Biochemist: A lone tyrosine sits on a loop of this binding site, beside strands that mix greasy and charged side chains. The target is a bacterial DUF503 domain-containing protein, and the binder is a helical, 67-residue minibinder.

The target sequence is MLVGTLRVELLITDAFSLKEKRFILKSIKDKLRHRYNCSIAEIDYQDKWQHSVLGVALVSNDRRFIDAVIQKVLRTILEDHRIEVIDQLIEIF

The starting binder is SSEESERRFDSVREAAERVEELARRMGLPVSRRTALKLAVRAVHQSGRPGDELTDEDLARVILEAAQ

The predicted pose of the binder on its target:
């Protein structure tokens, strides 16, 4: 069993309140959950309006499948004009 | 760690303030939103954290955005 994780640290350029941040993050999380077989959650800075850390996880017996899904998730996040990725960490266990 | 993440986030915000000022002096003023995006781009292109960005790093991303 392999576990793939992605930790992304975000600067949410378009958020000017916690309500706006939550709307933007919900939009991104719902899109990712709909498109990919992964678990996603905000894992830090829930009380900050322009700062967030998202955690993504998936299980498979195929490392190449894990890599492919993580890259698609990253691309989807990087394409969102409302946010910037300021750090990312990929680990496979 | 949370402390490293806070420092990283703060250094990008500080770099964005420098982008705003430098862009204005270059005659290419940018919004705060754009300055934040350019600061992140400068970190990625240079491989340096926000608090180690040079004026040359910042000028490069400002000029690229103006093209």
């Amino acid at each position: 069993m392999l576990v793939g994780t992605l930790r992304v640290e975000l600067l949410i350029t378009d958020a000017f309140s916690l309500k706006e941040k939550r709307f933007i993050l919900k939009s991104i999380k719902d899109k990712l959950r709909h498109r990919y077989n992964c678990s996603i959650a905000e894992i830090d800075y829930q009380d900050k309006w322009q700062h967030s850390v998202l955690g993504v996880a998936l299980v498979s017996n195929d490392r190449r499948f894990i890599d492919a899904v993580i890259q698609k998730v990253l691309r989807t996040i990087l394409e969102d004009h409302r946010i910037e990725v300021i750090d990312q960490l990929i680990e496979i266990f | 760690s949370s402390e490293e993440s806070e420092r990283r986030f703060d250094s990008v915000r500080e770099a964005a303030e420098r982008v705003e000022e430098l862009a204005r002096r270059m005659g290419l003023p940018v919004s705060r939103r754009t300055a934040l995006k350019l600061a992140v781009r400068a970190v990625h292109q240079s491989g340096r954290p926000g608090d180690e960005l040079t004026d040359e790093d910042l000028a490069r991303v400002i000029l690229e955005a103006a093209q």

Structural biologist: The structures, and every verdict on whether a mutation helps binding, harms it or leaves it alone, are computed rather than measured.

Biochemist: Suppose someone mutates the binder's Leu36 to Asp. Is that an upgrade for binding?

Structural biologist: No, the prediction is more of a wash. On helix 2, aspartate rests against the target's Leu11 and Thr13 as leucine does. Elsewhere, binder Val12 gains contact with target Ile86, while binder Arg33 stops packing against target Asp14 and binder Lys37 loses its hydrogen bond to the target backbone. These shifts may offset each other. The start remains the incumbent, the best design so far and the basis for the next.

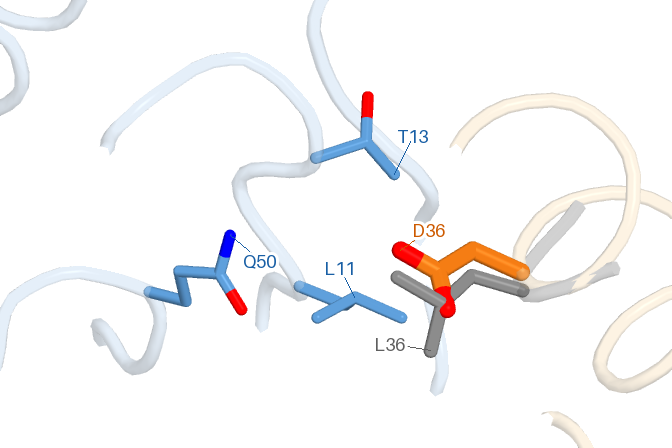
Binder Leu36 to Asp, with the old side chain gray, the new one orange, and target Leu11, Thr13 and Gln50 blue. Each close-up shows one of several predicted models, with close polar atoms joined by dashes; only those that persist from model to model count as bonds in the text.

Biochemist: Does His44 to Gln improve complementarity at the interface?

Structural biologist: No, predicted binding worsens. The helix 2 histidine hydrogen-bonds to the backbone of target Val85. The glutamine design cannot be placed reliably on the target, so the contacts leave the cause open.

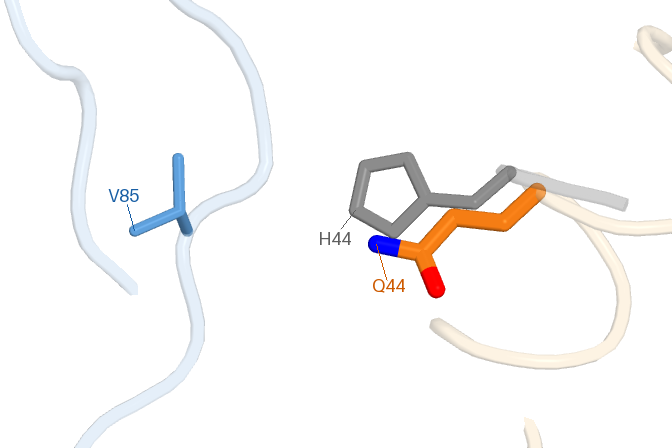
Binder His44 to Gln, shown with target Val85.

Biochemist: Is Glu6 to Lys neutral as far as binding goes?

Structural biologist: Yes, about neutral in the model, and the incumbent stays. Glutamate on helix 1 lies against that loop tyrosine, the target's Tyr45, whereas lysine only grazes it. Tolerance of a reversed charge suggests that the negative charge contributes little here.

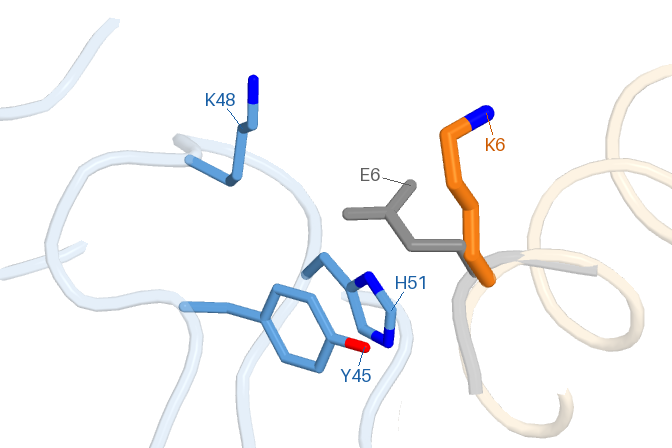
Binder Glu6 to Lys, with target Tyr45, Lys48 and His51.

Biochemist: Briefly, Val40 to Leu and binding?

Structural biologist: It is predicted to impair it. Valine on helix 2 sits against the target's Glu84. A compact side chain may fit better against this strand than a longer one, but the leucine design's placement is too uncertain to confirm that.

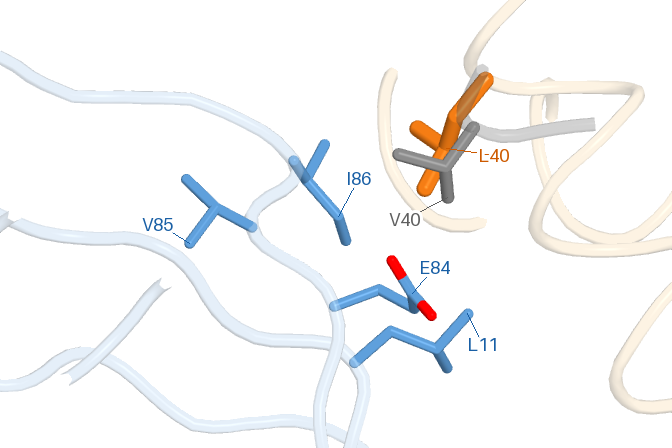
Binder Val40 to Leu, with target Leu11, Glu84, Val85 and Ile86.

Biochemist: Does Leu36 to Gln confer improved recognition of the target?

Structural biologist: Yes, predicted recognition improves greatly. Leucine contacts the target's Leu11 and Thr13. Glutamine gives up Thr13, keeps Leu11 and adds a hydrogen bond to target Gln50. Its methylenes probably preserve the packing while its amide reaches a partner that leucine cannot bond with and the shorter aspartate does not engage. This design becomes the incumbent.

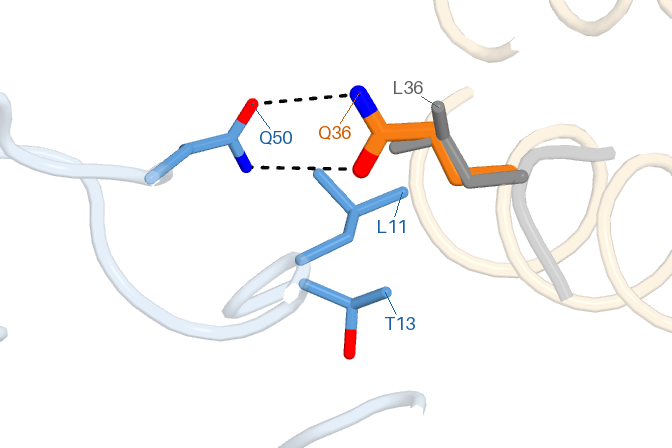
Binder Leu36 to Gln, with target Leu11, Thr13 and Gln50.

Biochemist: With Phe9 to Tyr and Lys37 to Arg together, is binding increased, decreased or unchanged?

Structural biologist: Sharply decreased, by prediction. On helix 1, tyrosine keeps phenylalanine's contacts with target Leu11, Gln50, His51 and Ile86. On helix 2, arginine keeps lysine's salt bridge to target Glu84 but loses its hydrogen bond to the backbone of target His81. Binder Arg8 also slips off target Ile86. The added hydroxyl or the lost bond could be costly, but neither mutation can be blamed separately.

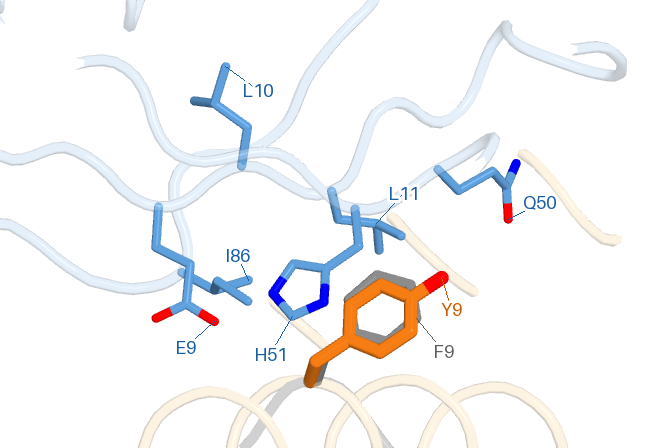
Binder Phe9 to Tyr, with target Leu11, Gln50, His51 and Ile86.

Biochemist: Suppose someone combines Val12 to Ile with His44 to Asn. Is that an upgrade?

Structural biologist: Yes, a predicted upgrade. Valine on helix 1 only brushes the target's Leu11 and Ile86, while isoleucine, one carbon larger, settles against Ile86. Asparagine loses histidine's bond to the backbone of target Val85 and finds no lasting partner, so that bond is dispensable here. Better hydrophobic packing is a plausible reason for the gain, though neither mutation is isolated. Both join Gln36 in the incumbent.

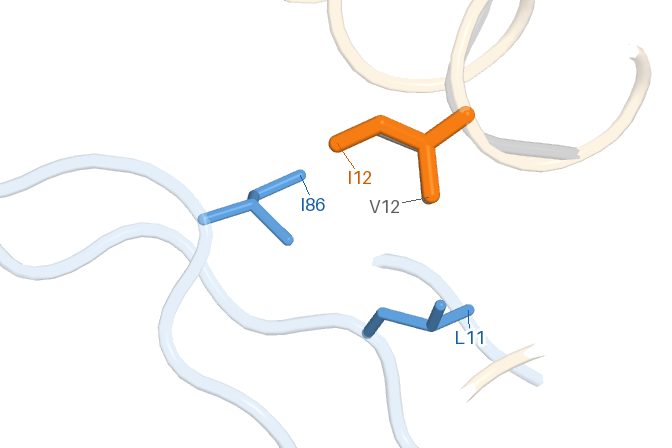
Binder Val12 to Ile, with target Leu11 and Ile86.

Biochemist: Do Glu6 to Tyr and Arg33 to Lys together improve complementarity?

Structural biologist: No, modelled binding worsens severely. Glutamate's packing against target Tyr45 gives way to glancing contacts with Tyr45 and His51. On helix 2, lysine retains arginine's salt bridge to target Asp14 but drops its hydrogen bond to the backbone of target His81. Binder Lys37 also loses touch with target Thr13. This pair alone cannot apportion the damage.

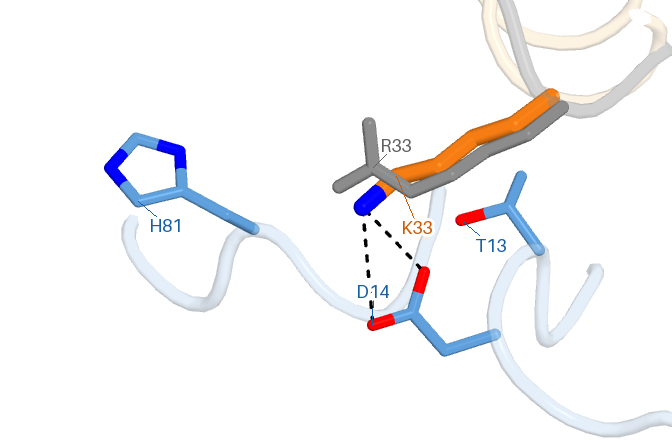
Binder Arg33 to Lys, with target Thr13, Asp14 and His81.

Biochemist: Is Arg33 to Lys by itself a neutral change?

Structural biologist: No, it is predicted to be detrimental. Again the bridge to target Asp14 survives, while the His81 bond and binder Lys37's contact with target Thr13 disappear. Charge alone seems insufficient: arginine's broad guanidinium can serve an acid and a backbone carbonyl at once. The drop is milder than the pair's, suggesting that binder Tyr6 adds a cost there.

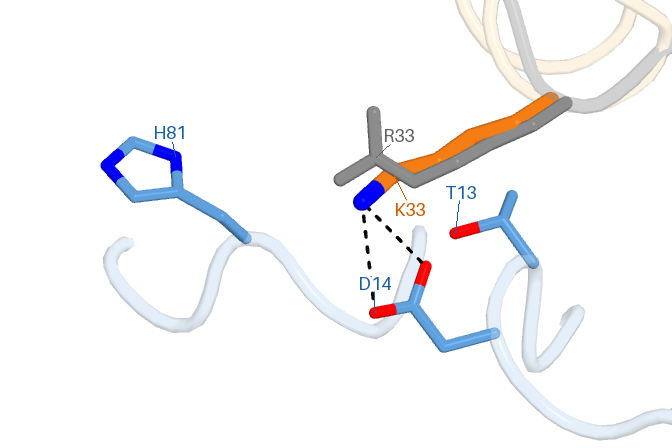
Binder Arg33 to Lys, shown beside target Thr13, Asp14 and His81.

Biochemist: In short, what does Phe9 to Gln do to binding?

Structural biologist: It impairs it badly in the prediction. The phenyl ring nestles among the target's Leu11, Gln50, His51 and Ile86, and with glutamine no dependable arrangement emerges. A flexible polar amide is presumably a poor substitute for that flat, nonpolar surface.

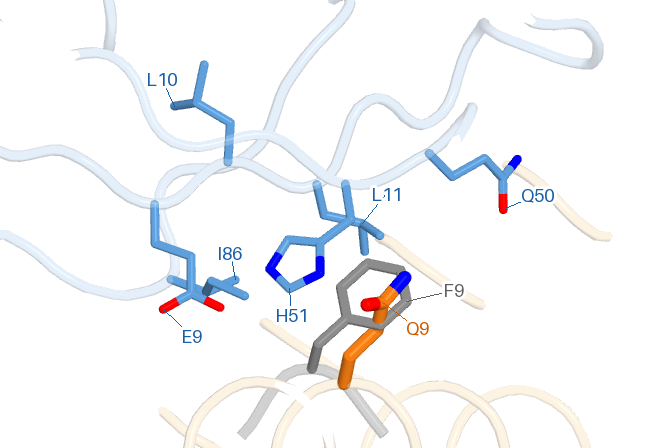
Binder Phe9 to Gln, with target Leu11, Gln50, His51 and Ile86.

Biochemist: Does Phe9 to Trp give better recognition?

Structural biologist: No, computed recognition is far worse. Tryptophan is aromatic too, but its fused rings may be too bulky for the space phenylalanine occupies beside target Leu11 and Ile86. That remains an inference, because this complex has no trustworthy geometry.

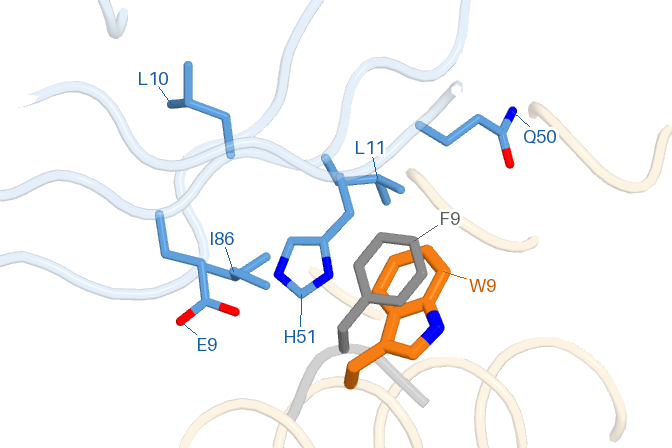
Binder Phe9 to Trp, with target Leu11, Gln50, His51 and Ile86.

Biochemist: How would you classify binding after Arg8 to Leu?

Structural biologist: Greatly decreased, according to the model. This helix 1 arginine forms salt bridges with the target's Glu9 and Asp87 and leans against its Ile86 and Asp87. Leucine keeps the packing but cannot pair with the acids, and binder Ile12 loses contact with target Ile86. The acidic patch appears to want a positive partner.

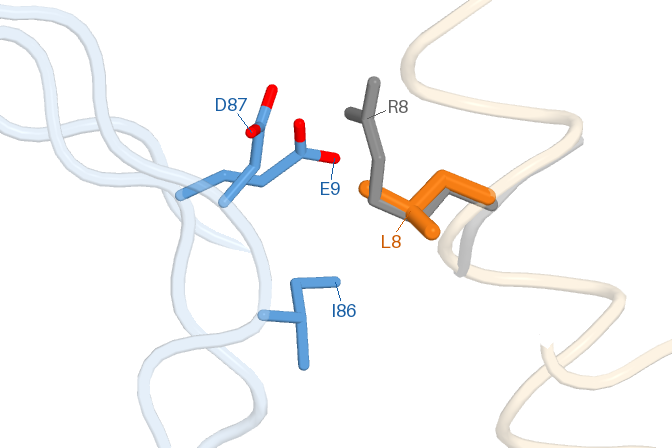
Binder Arg8 to Leu, with target Glu9, Ile86 and Asp87.

Biochemist: Suppose the mutation is Lys37 to Gln. Would that be an upgrade?

Structural biologist: No, a steep predicted downgrade. Lysine touches the target's Thr13 and Glu84, forms a salt bridge with Glu84 and hydrogen-bonds to the His81 backbone. Glutamine merely rests against Glu84. Shorter and uncharged, it apparently cannot tie that loop and strand to the binder.

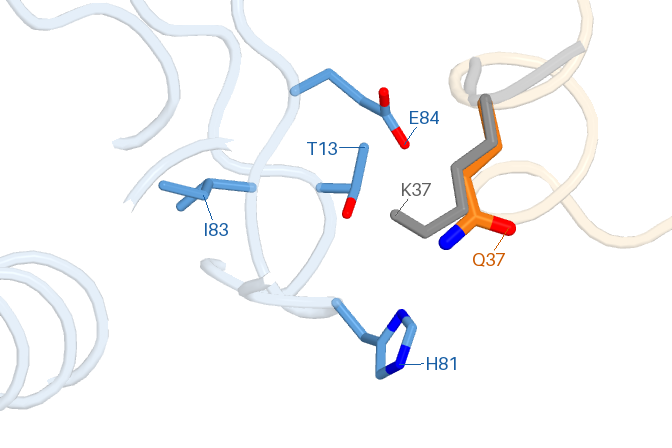
Binder Lys37 to Gln, with target Thr13, His81, Ile83 and Glu84.

Biochemist: Does Phe9 to Thr make the interface more complementary?

Structural biologist: No, binding is expected to be much weaker. Threonine is small and partly polar, so it probably cannot span the target surface from Leu11 and Ile86 to Gln50 and His51 as the ring does. Its own contacts are unresolved.

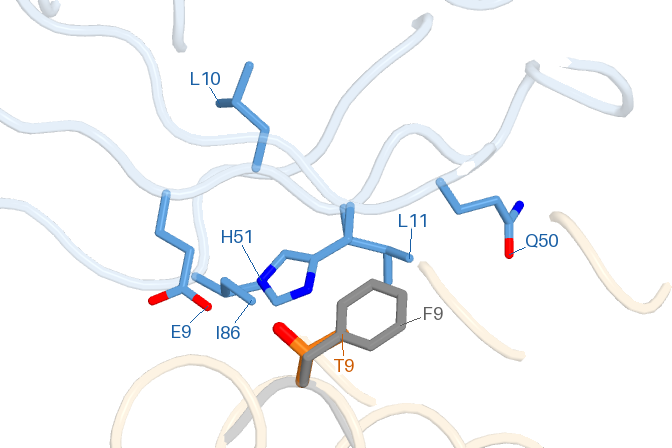
Binder Phe9 to Thr, laid onto the earlier design's pose, with target Leu11, Gln50, His51 and Ile86.

Biochemist: Is Phe9 to Leu neutral for binding?

Structural biologist: No, it is strongly detrimental in the prediction, and the model cannot say whether any of the ring's contacts survive. Since leucine is also hydrophobic, greasiness alone seems inadequate. Together with the other replacements, this points to a need for phenylalanine's size and flat shape.

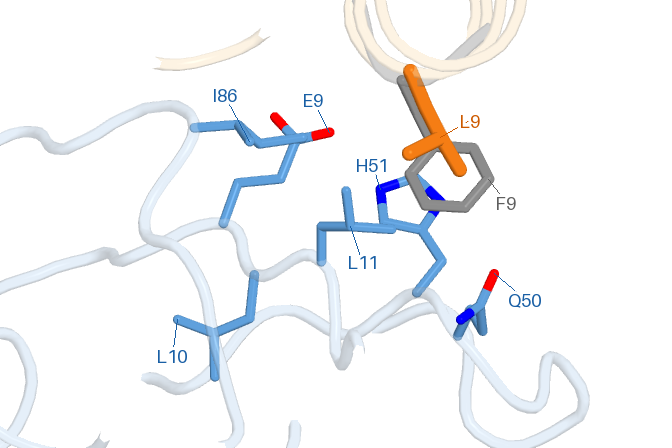
Binder Phe9 to Leu, with target Leu11, Gln50, His51 and Ile86.

Biochemist: Briefly, Arg8 to Leu plus Arg25 to Ala?

Structural biologist: The pair impairs predicted binding. The salt bridges to target Glu9 and Asp87 vanish again, as does binder Ile12's contact with target Ile86. Position 25, on binder helix 1, makes no persistent target contact as either residue. Alanine seems to soften the loss seen with Arg8 to Leu alone, but the contacts do not explain how.

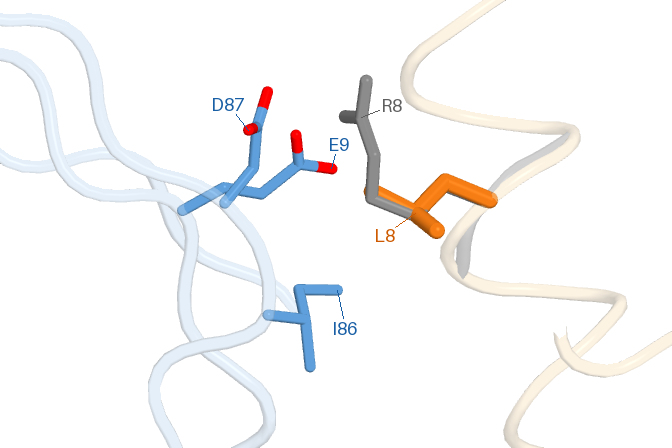
Binder Arg8 to Leu, shown beside target Glu9, Ile86 and Asp87.

Biochemist: Does Arg13 to Met improve recognition of the target?

Structural biologist: Yes, modelled recognition improves. This helix 1 arginine only skims the target's Leu11 and Gln50, whereas methionine lies against Leu11. A flexible nonpolar chain likely suits that leucine better than a charged group with no salt bridge to the target. Met13 joins the incumbent.

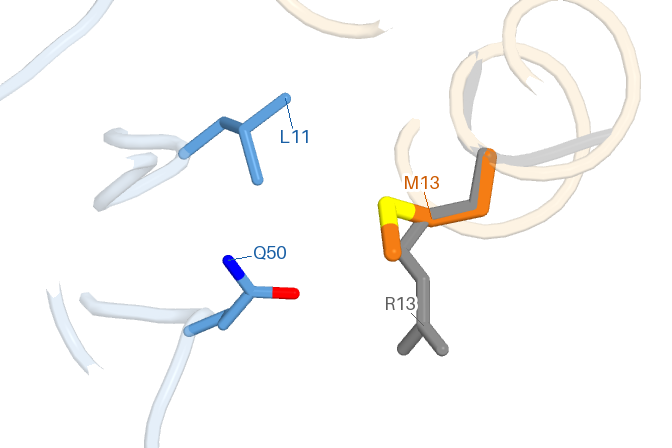
Binder Arg13 to Met, with target Leu11 and Gln50.

Biochemist: Take Arg8 to Ser with Val40 to Asn. Is binding increased, decreased or unchanged?

Structural biologist: Heavily decreased, by computation. Serine cannot reproduce arginine's salt bridges to target Glu9 and Asp87, and asparagine puts an amide where valine meets target Glu84. Either could matter, but the placement is unreliable and their effects cannot be separated. The incumbent stands.

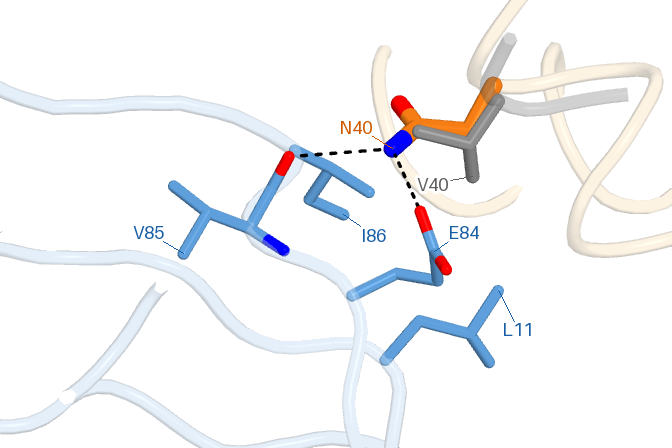
Binder Val40 to Asn, with target Leu11, Glu84, Val85 and Ile86.

Biochemist: Which design ranks best overall?

Structural biologist: The one carrying Val12 to Ile, Arg13 to Met, Leu36 to Gln and His44 to Asn. Its predicted binding is far better than the start's, and its interface is modelled with confidence.

Its sequence is SSEESERRFDSIMEAAERVEELARRMGLPVSRRTAQKLAVRAVNQSGRPGDELTDEDLARVILEAAQ

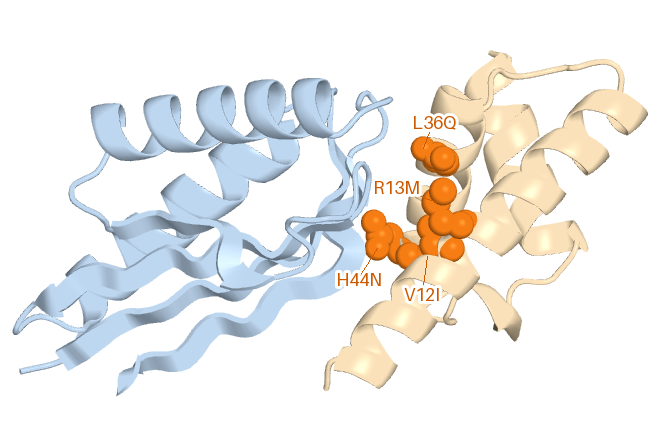
The whole final complex, with the target pale blue, the binder pale orange and the side chains that differ from the start as orange spheres.

Biochemist: So what does this target want from a binder?

Structural biologist: The predictions favor nonpolar cover for the target's Leu11 and Ile86, supplied by binder Phe9, Ile12 and Met13, though Ile12 is only assessed alongside Asn44. Around that, they favor polar side chains with the right reach. Binder Arg8 pairs with target Glu9 and Asp87, and binder Gln36 bonds to target Gln50. Binder Arg33 and Lys37 pair with target Asp14 and Glu84 respectively, and both bond to the target's His81 backbone. Binder position 40 does best with compact valine, while position 6 tolerates a charge reversal.

They disfavor larger, smaller or more polar replacements for binder Phe9, leucine at 40, glutamine at 44, and loss of the positive charge at 8 or 37. At 33, keeping the charge appears not to be enough, and the preference is for arginine, which also reaches the target's backbone.